An acidic protein surface poses a problem of compensation: any carboxylate that a binder covers gives up some of its water and needs another partner in return. The site in this case, on a DUF6294 domain-containing protein from Arachidicoccus sp. BS20, mixed such groups with histidines, a tyrosine and exposed backbone across several strands and loops. The binder was an antibody Fv. All structures and binding outcomes described here were computed, not measured.

The target sequence was: MPHKSFAFQEIRKGDCTIFSGATFTLYANGAINWRCNIKSSDSGDEWDGYIICYNANNVELWREHFHFDIHDGNVIKRWDETRKPDTKKAHSFNEANRIVFTCNC

The starting antibody was: VH: QVQLLQSGAELVRPGSSVKISCKASGYDFANNRLHWVKQRPGQGLEWIGQILPFFDVVHYNGNFRDKATLTADKSSSTAYMHLSSLTSEDSAVYFCARFIKEKTPKSYWGQGTLVTVSA VL: DIQMTQSPASLSVSVGETVTITCRASENIYNNLIWYQQKQGKSPQLLVYAASNLADGVPSRFSGSGSGTQYSLKINSLQSEDFGSYYCQHKNNGLYTFGAGTKLEIK

Folding the sequences together gives this model.
């Protein structure tokens, strides 16, 4: 199945880290996956944020909200999540050009 | 110094609505979660929900999803809670609070807002 | 939702006694357990975070312990200012829950 993959540098927000080597994949049927290693120095931290897709003219095509609990402080945890095929994301697949990962912890 | 200052007491009728404010100062309001807590007279604490103002993201206690609406105005560093379809069960003190994070091991609570629902 | 069972609901005790209050969770809460003290007519005040860490300014006669699903707050040599209500709190999946509370009264 056709797909587009995006890689990210390390992201730090407060005590929370998404390590470099994080990937986001958009599939032609509108399914999405992301994989990363994360850590917080605080037990019980929460991530909220958006994955935002833009076309080449920096027009937003869609965004996907996420929330993630970090139960144990100072433990590196793998976050590997897939979301179901989506017709809106599928219709914009050819235009998809840039992914922004924005979050708060 | 961190402060959470709530709006004054409300006396309201059954079936009406009320909007309570919580003005924050002394910290980064947009990037810190703000919580709302209910306490009926002589009763325990009940968590209503939280808002993360930066994203306008809200998490609700399921018991309050059809009762409470949480919003925030980042420009004024003020959080709001709207309570709808008021009944006598909604008569309580309502607190806003910033809960602890391990690296900043303090919690901050507003002074409480008394809501009285009376015919 | 994680259910919290806080016990006892109330205690009548004398100054100088040792008190233990417990919270039991329906599933593992990973030491994400907070204890608050609330005096009549006041906002709650933080006592313990992450199950066992005392907040700044809390007297050493208070201690928190536990792991997994079982947590306790202990008050050694109770003082007159310790009377009031005590609540445990936890969070999971962005949702927060308080225990039902323990009212500590002078005997």
């Amino acid at each position: 199945m056709p797909h587009k993959s995006f890689a990210f540098q390390e992201i730090r927000k407060g005590d929370c880290t998404i390590f470099s080597g994080a990937t986001f994949t958009l599939y032609a049927n509108g399914a999405i996956n992301w994989r990363c290693n994360i850590k917080s120095s605080d037990s019980g931290d929460e991530w909220d944020g958006y994955i935002i897709c833009y076309n080449a003219n920096n027009v937003e095509l869609w965004r996907e909200h996420f929330h993630f609990d970090i139960h144990d402080g100072n433990v590196i945890k793998r976050w590997d999540e897939t979301r179901k095929p989506d017709t809106k994301k599928a219709h914009s697949f050819n235009e998809a050009n840039r992914i922004v990962f924005t979050c708060n912890c | 110094q961190v402060q959470l200052l709530q709006s004054g007491a409300e006396l309201v009728r059954p079936g009406s609505s009320v909007k309570i404010s919580c003005k924050a100062s002394g910290y980064d309001f947009a990037n810190n979660r703000l919580h709302w807590v209910k306490q009926r007279p002589g009763q325990g604490l009940e968590w209503i929900g939280q808002i993360l103002p930066f994203f306008d993201v809200v998490h609700y206690n399921g018991n309050f999803r059809d009762k409470a609406t949480l919003t925030a105005d980042k420009s004024s560093s003020t959080a709001y809670m709207h309570l709808s379809s008021l009944t006598s069960e909604d008569s309580a003190v309502y607190f806003c609070a910033r809960f602890i994070k391990e690296k900043t091991p303090k919690s901050y609570w507003g002074q409480g807002t008394l809501v009285t629902v009376s015919a | 939702d994680i259910q919290m069972t806080q016990s006892p609901a109330s205690l009548s005790v004398s100054v100088g006694e040792t008190v233990t209050i417990t919270c039991r969770a329906s599933e593992n809460i990973y030491n994400n357990l907070i204890w608050y003290q609330q005096k009549q007519g006041k906002s709650p005040q933080l006592l313990v975070y992450a199950a066992s860490n005392l907040a700044d300014g809390v007297p050493s006669r208070f201690s928190g312990s536990g792991s997994g699903t079982q947590y306790s707050l202990k008050i050694n040599s109770l003082q007159s200012e310790d009377f009031g209500s005590y609540y445990c709190q936890h969070k999971n999946n962005g949702l927060y829950t308080f225990g039902a509370g323990t009212k500590l009264e002078i005997k």

The prefixes H: and L: mark the antibody's heavy and light chains, and target residues carry no prefix. Numbering is sequential along each chain. In each round a script mutated the parent sequence, meaning the best design up to that point.

Round 1 combined H:N31G, H:R33W and L:G94A, and the predicted hold on the target was far looser than that of the parent sequence. H:R33 had formed salt bridges with E46 and D48, and H:N31 a hydrogen bond with N104. The variant could not be placed reliably, but covering those carboxylates with a bulky, neutral indole was a plausible cause.

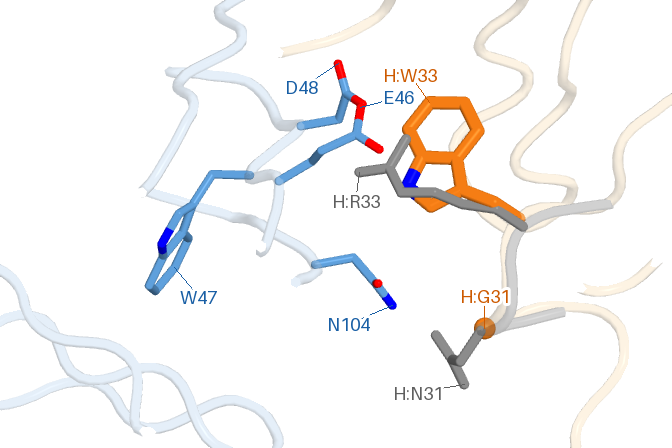
H:R33W and H:N31G laid onto the parent's pose near E46, D48 and N104, with old side chains gray, new ones orange and target residues blue. The close-ups each come from a single predicted structure, whose polar contacts are dashed; the text counts only contacts that most of the models share.

Round 2 tried H:K103Y, L:Y30S and L:N32H, and predicted binding was essentially unchanged. H:Y103 lay against D15 and D42, the lysine's former partners. L:S30 no longer reached H71, but L:H32 took up that residue while giving up a hydrogen bond to the G44 backbone. Gains and losses may have cancelled, and the parent sequence stayed.

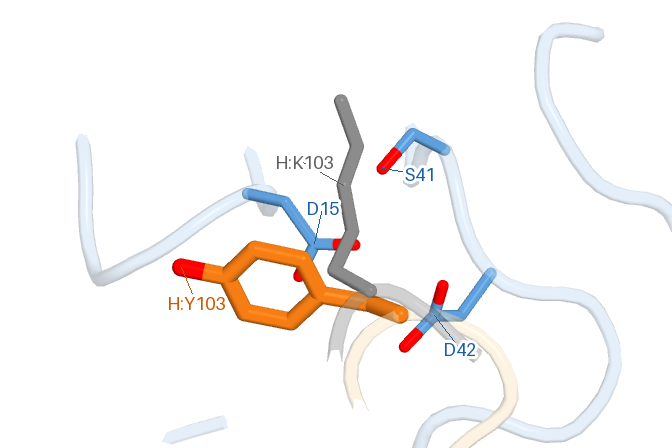
H:K103Y beside D15, S41 and D42.

In round 3, H:V57Q, L:Y30T and L:N32L had a strongly unfavorable computed effect. H:V57 had rested on H65 and L:Y30 on H71. Smaller or more polar replacements may have covered these rings poorly, though no dependable structure emerged to show it.

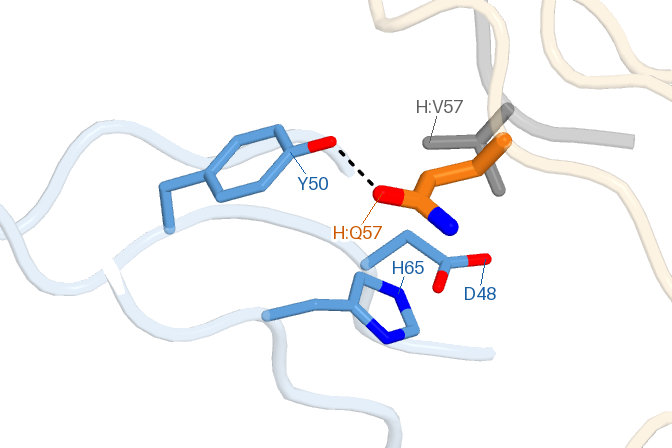
H:V57Q beside D48, Y50 and H65.

Round 4 introduced H:E102F, L:N32L and L:K91R, and the modelled hold was firmer. H:F102 removed a negative charge next to D42, kept the backbone hydrogen bond to it and leaned on S43. L:L32 traded a hydrogen bond for packing against G44 and H71. L:R91 preserved the lysine's links to G44 and E46, while its broader guanidinium also reached D69 and the D45 backbone. Less repulsion and wider charge pairing could both have helped, and all three mutations entered the parent sequence.

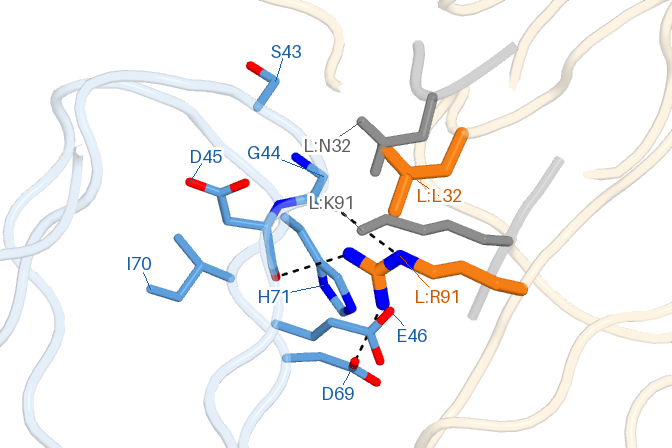
L:K91R and L:N32L among G44, D45, E46, D69 and H71.

For H:F55N, H:K103Y and L:R91E in round 5, the prediction was greatly weakened binding, with no trustworthy pose. L:R91E put an acid where a cation had bridged E46 and D69, and H:F55N removed a ring spread over the patch around Y50 and T102. Either could have been costly.

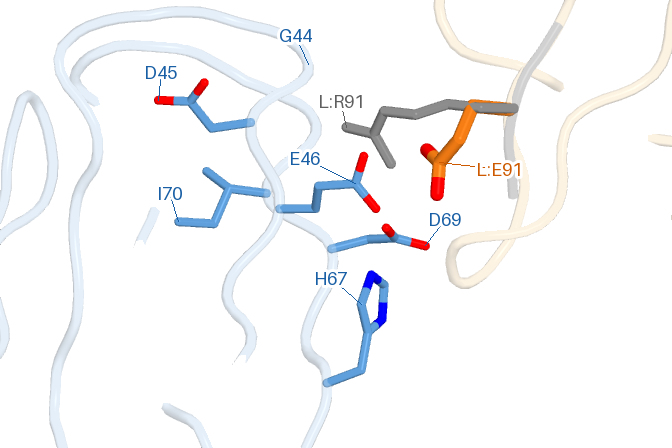
L:R91E laid onto the parent's pose near G44, D45, E46 and D69.

Round 6 paired H:R33K with L:R91L, which was computed to be highly unfavorable and left the binding geometry uncertain. Both arginines had held E46. Leucine could offer it no charge, and lysine, although positive, may have been unable to span E46 and D48 as a guanidinium did.

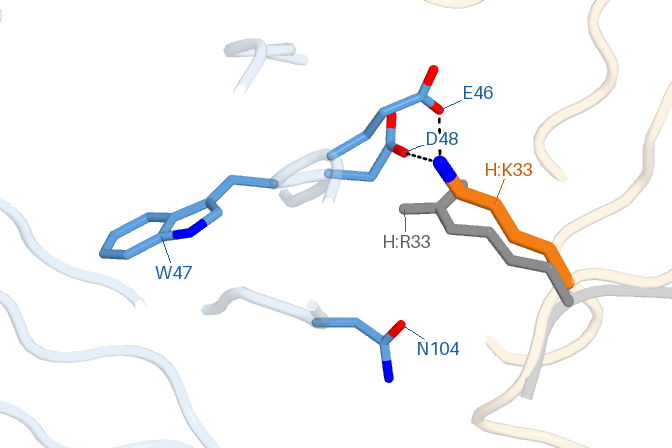
H:R33K beside E46, W47 and D48.

With H:H59F and L:G94T in round 7, the expected hold was much looser. H:H59 had hydrogen-bonded to D48, which a phenyl ring cannot do. L:G94 had bonded to H67 through its backbone, where a branched side chain might have intruded. Without a credible pose, both explanations remained conjecture.

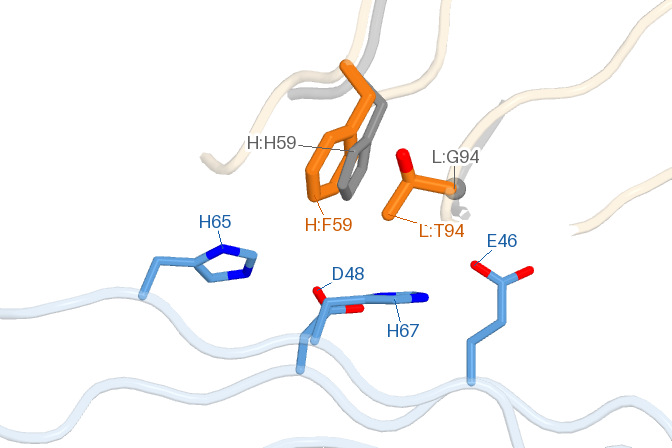
H:H59F and L:G94T near E46, D48, H65 and H67.

Round 8 made H:N31D, H:V57I and L:I29L, and predicted binding improved. H:I57 kept valine's contacts with D48, Y50 and H65 and added G49, suggesting that the extra carbon filled spare room. H:D31 bonded to N104 through its backbone, while L:L29 had no lasting contact. Elsewhere, packing against S43 passed from H:F102 to L:L32, and H:F55 left D48. The three mutations were carried forward together.

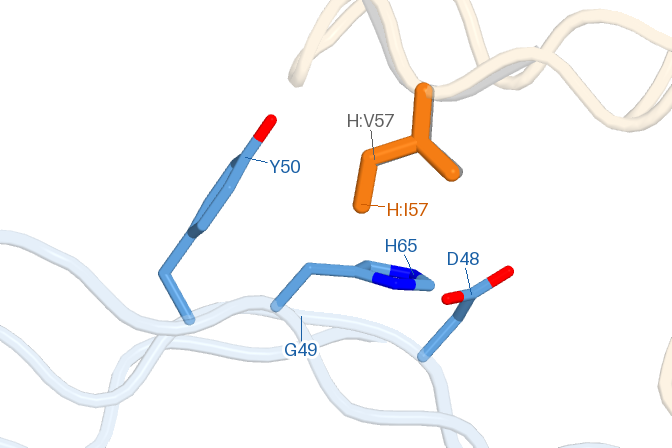
H:V57I beside D48, G49, Y50 and H65.

In round 9, H:L34M, H:F54Y and L:Y30K were roughly neutral for modelled binding and were not retained. H:M34 stayed off the target, H:Y54 only grazed N104, and L:K30 lay against H71 as the tyrosine had. Small shifts elsewhere, including loss of the salt bridge from H:K101 to D45, had little apparent net effect.

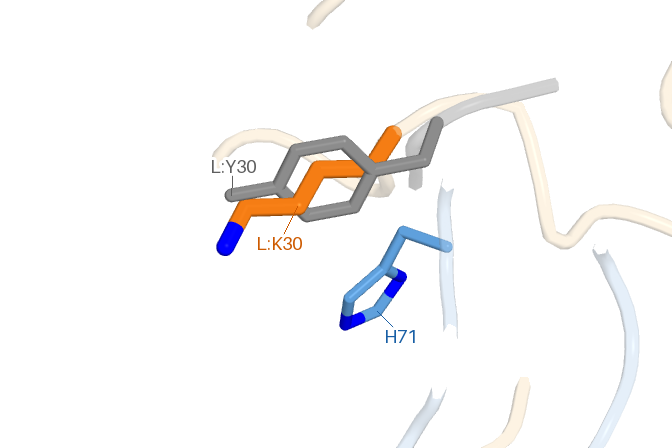
L:Y30K beside H71.

Round 10 brought H:F55P and H:K101A, and the predicted hold was firmer than the parent's. Proline retained the contacts with Y50, T102 and C103, and its neighbors engaged: H:F54 met T102, and the backbones of H:F54 and H:D56 bonded to N104 and Y50, respectively. H:A101 gave up links to D45 and C105, and hydrogen bonds from the same loop to S41 and D42 also vanished. Proline may have shaped CDR-H2 well enough to outweigh these losses, but neither mutation was tested alone. Both joined the parent sequence.

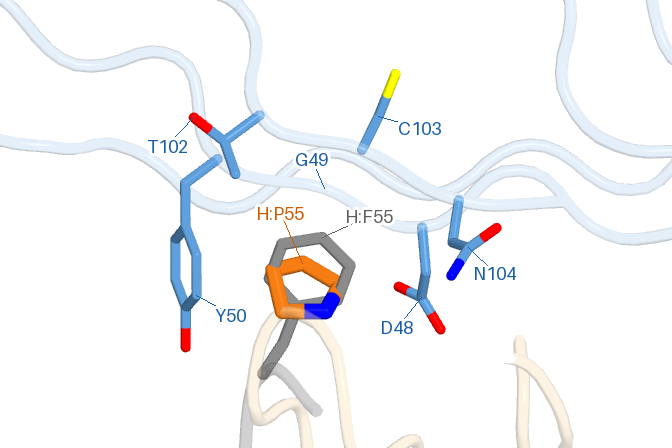
H:F55P near Y50, T102, C103 and N104.

Round 11 tested H:L52V, L:R91E and L:N93R, and computed binding weakened. L:E91 sat close to E46 and D69, turning attraction into likely repulsion. The new arginine, L:R93, formed no substitute salt bridge and bonded to D69 only through its backbone. Contact between H:V52 and D48 was apparently too little compensation.

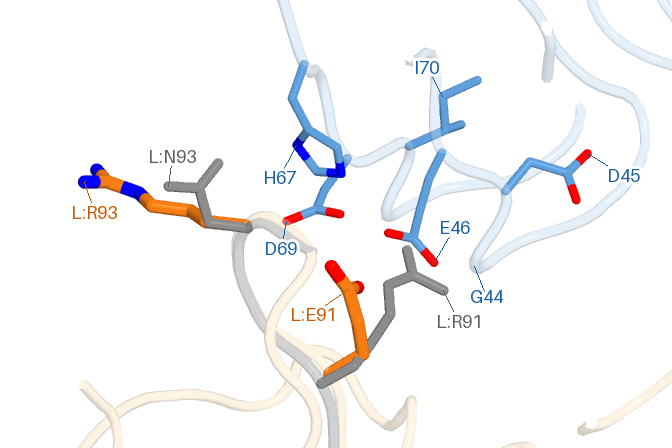
L:R91E and L:N93R near E46, H67 and D69.

In round 12, H:P55F, H:F102E and L:N92D were predicted to be very unfavorable. With phenylalanine back at H:55, the neighboring backbone bonds to N104 and Y50 disappeared, supporting a structural role for proline. H:E102 also faced D42 and L:D92 faced D69, so repulsion probably added to the cost.

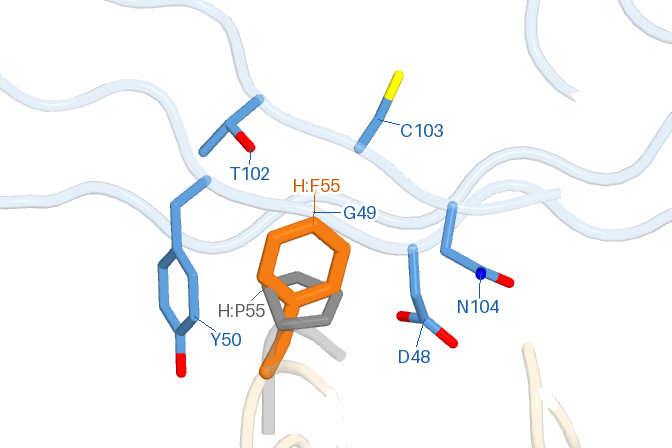
H:P55F near Y50, T102, C103 and N104.

Round 13 combined H:H59V, L:Y30D and L:Y96F, and the modelled hold loosened. L:D30 gained hydrogen bonds to H71, but H:V59 lost D48 and H67, and L:F96 lacked the hydroxyl that had bonded to E46. The bridge from H:K103 to D15 went too. New bonds at H71 seemingly could not repay the loss of partners for the carboxylates.

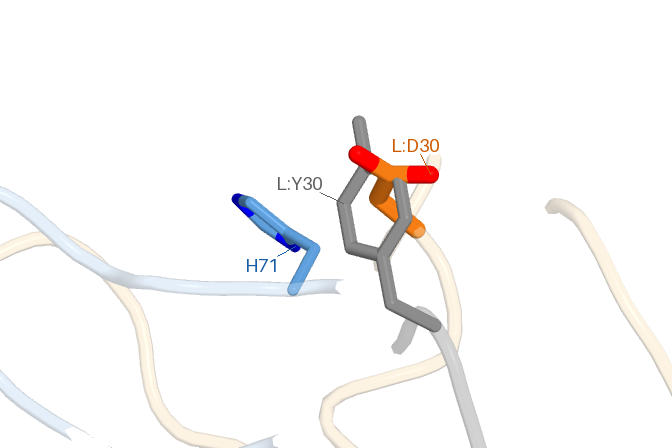
L:Y30D beside H71.

For H:H59Q and L:R91Y in round 14, the prediction was weaker binding. H:Q59 lay against H65 instead of engaging D48 and H67. L:Y91 still touched G44 and E46 but could form no salt bridges. Polarity alone appeared insufficient without suitable geometry or charge.

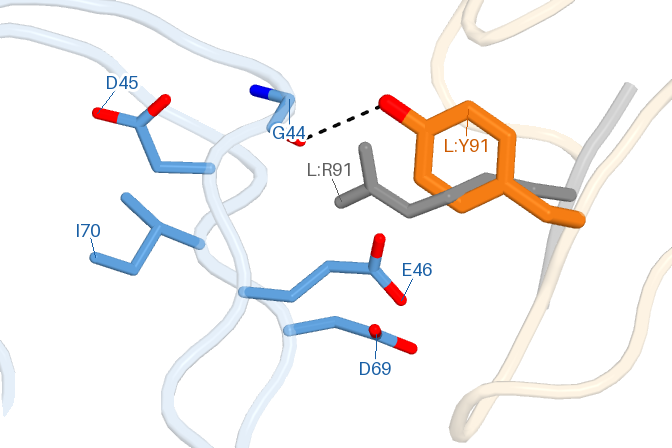
L:R91Y near G44, E46 and D69.

Round 15 tried H:F102K, L:L32N and L:R91K, with an approximately neutral computed effect that left the parent sequence in place. L:K91 kept the bridge to E46 but not to D69, and L:N32 made only glancing contact, while H:K102 found D45 and the C105 backbone. Those new contacts may have offset the light-chain reversions. Alternatively, much of the gain in round 4 may have come simply from removing the acid at H:102.

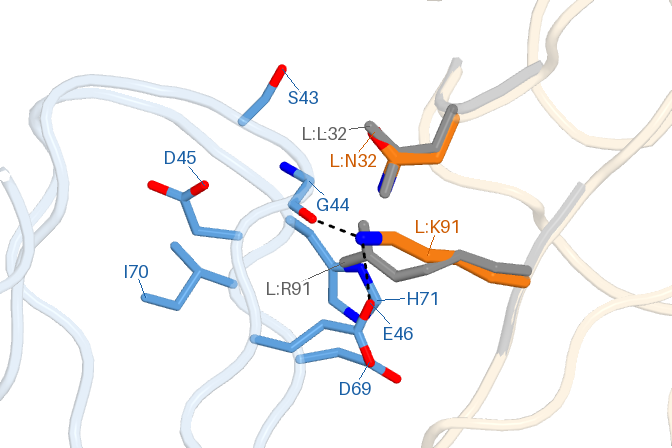
L:R91K and L:L32N among G44, E46, D69 and H71.

With H:D56K, H:I57L and H:F102Y in round 16, the expected hold was far looser. H:L57 touched the same residues as isoleucine, and H:Y102 bonded to the G44 backbone. However, H:K56 lost the backbone bond to Y50, H:K103 its bridge to D15, and L:L32 its contact with G44. These modest changes did not fully explain so large a decline.

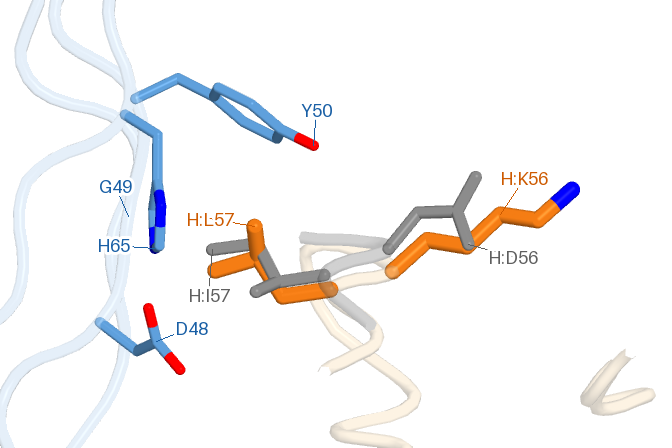
H:I57L and H:D56K beside D48, G49, Y50 and H65.

Round 17 made H:D31T, L:L32G and L:R91Y, and predicted binding fell sharply. Glycine abandoned the packing on S43, G44 and H71, H:T31 lost the hydrogen bond to N104, and L:Y91 replaced salt bridges with hydrogen bonds. Bonds from L:G94 to H67 and L:Y96 to E46 also disappeared. Together these losses probably outweighed a new bridge from H:K103 to D45.

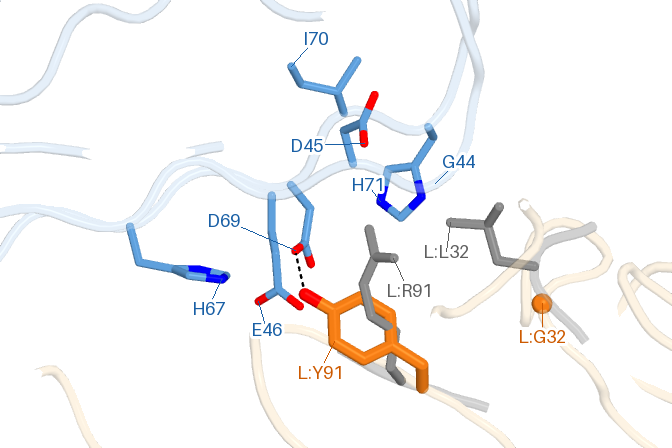
L:R91Y and L:L32G among G44, E46, D69 and H71.

In round 18, H:D31L, H:L52H and L:G94R had a strongly unfavorable modelled effect. H:L31 and H:H52 both contacted N104, while L:R94 lay against H67 without glycine's backbone bond and found no acidic partner. H:D56 lost its bond to Y50 and H:F102 left S43 and G44, suggesting that added bulk had disturbed the wider fit.

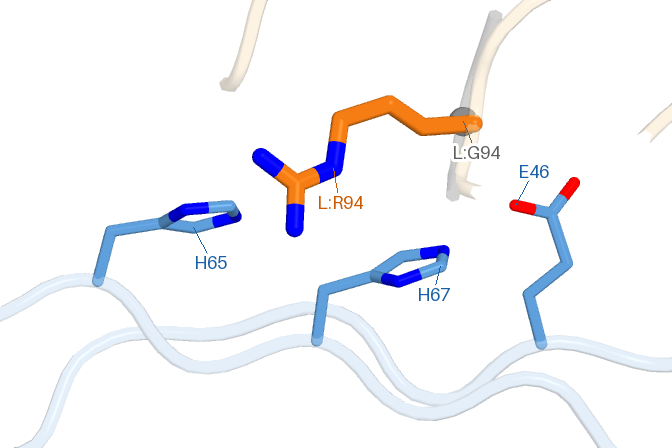
L:G94R near E46, H65 and H67.

The best design was therefore the product of round 10, predicted to bind far better than the start and modelled with a confident interface. It carried H:N31D, H:F55P, H:V57I, H:K101A, H:E102F, L:I29L, L:N32L and L:K91R.

Its sequence was: VH: QVQLLQSGAELVRPGSSVKISCKASGYDFADNRLHWVKQRPGQGLEWIGQILPFPDIVHYNGNFRDKATLTADKSSSTAYMHLSSLTSEDSAVYFCARFIAFKTPKSYWGQGTLVTVSA VL: DIQMTQSPASLSVSVGETVTITCRASENLYNLLIWYQQKQGKSPQLLVYAASNLADGVPSRFSGSGSGTQYSLKINSLQSEDFGSYYCQHRNNGLYTFGAGTKLEIK

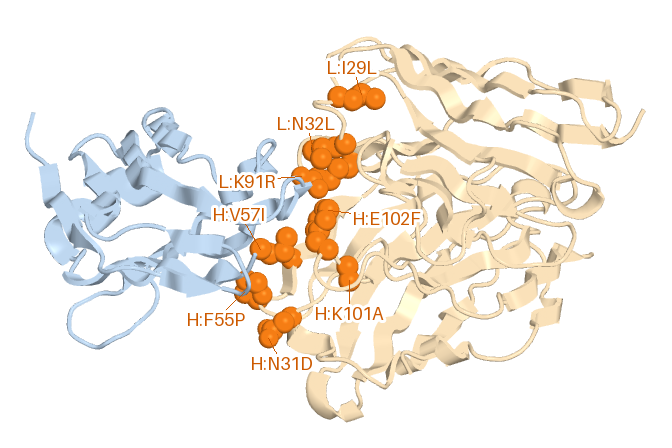
The final complex, with the target pale blue, the binder pale orange and side chains that differ from the start as orange spheres.

Because mutations always came in groups, the preferences of single positions remained inferences. Above all, the predictions favored well-placed cations and hydrogen-bond donors around E46, D48 and D69: arginine at H:33, arginine or possibly lysine at L:91, histidine at H:59 and tyrosine at L:96. Around this polar center they favored close nonpolar packing, with proline at H:55 and isoleucine at H:57 against the strands near Y50, and leucine at L:32 against G44 and H71. Phenylalanine suited H:102, where lysine also appeared tolerable. Hydrogen bonds from H:D31 and from the backbones of H:F54, H:D56 and L:G94, together with the bridge from H:K103 to D15, supported the arrangement.

The predictions disfavored designs that put acids at L:91, L:92 or H:102, enlarged the glycine at L:94, or took partners away from the central carboxylates. Charge seemed to matter locally, since improved designs gained an aspartate at H:31 and lost a lysine at H:101, whereas cations added at H:56, L:93 and L:94 formed no salt bridges and accompanied weaker predicted binding. What the predictions favored was positive charge within reach of a particular carboxylate, presented by loops that still fitted the surface.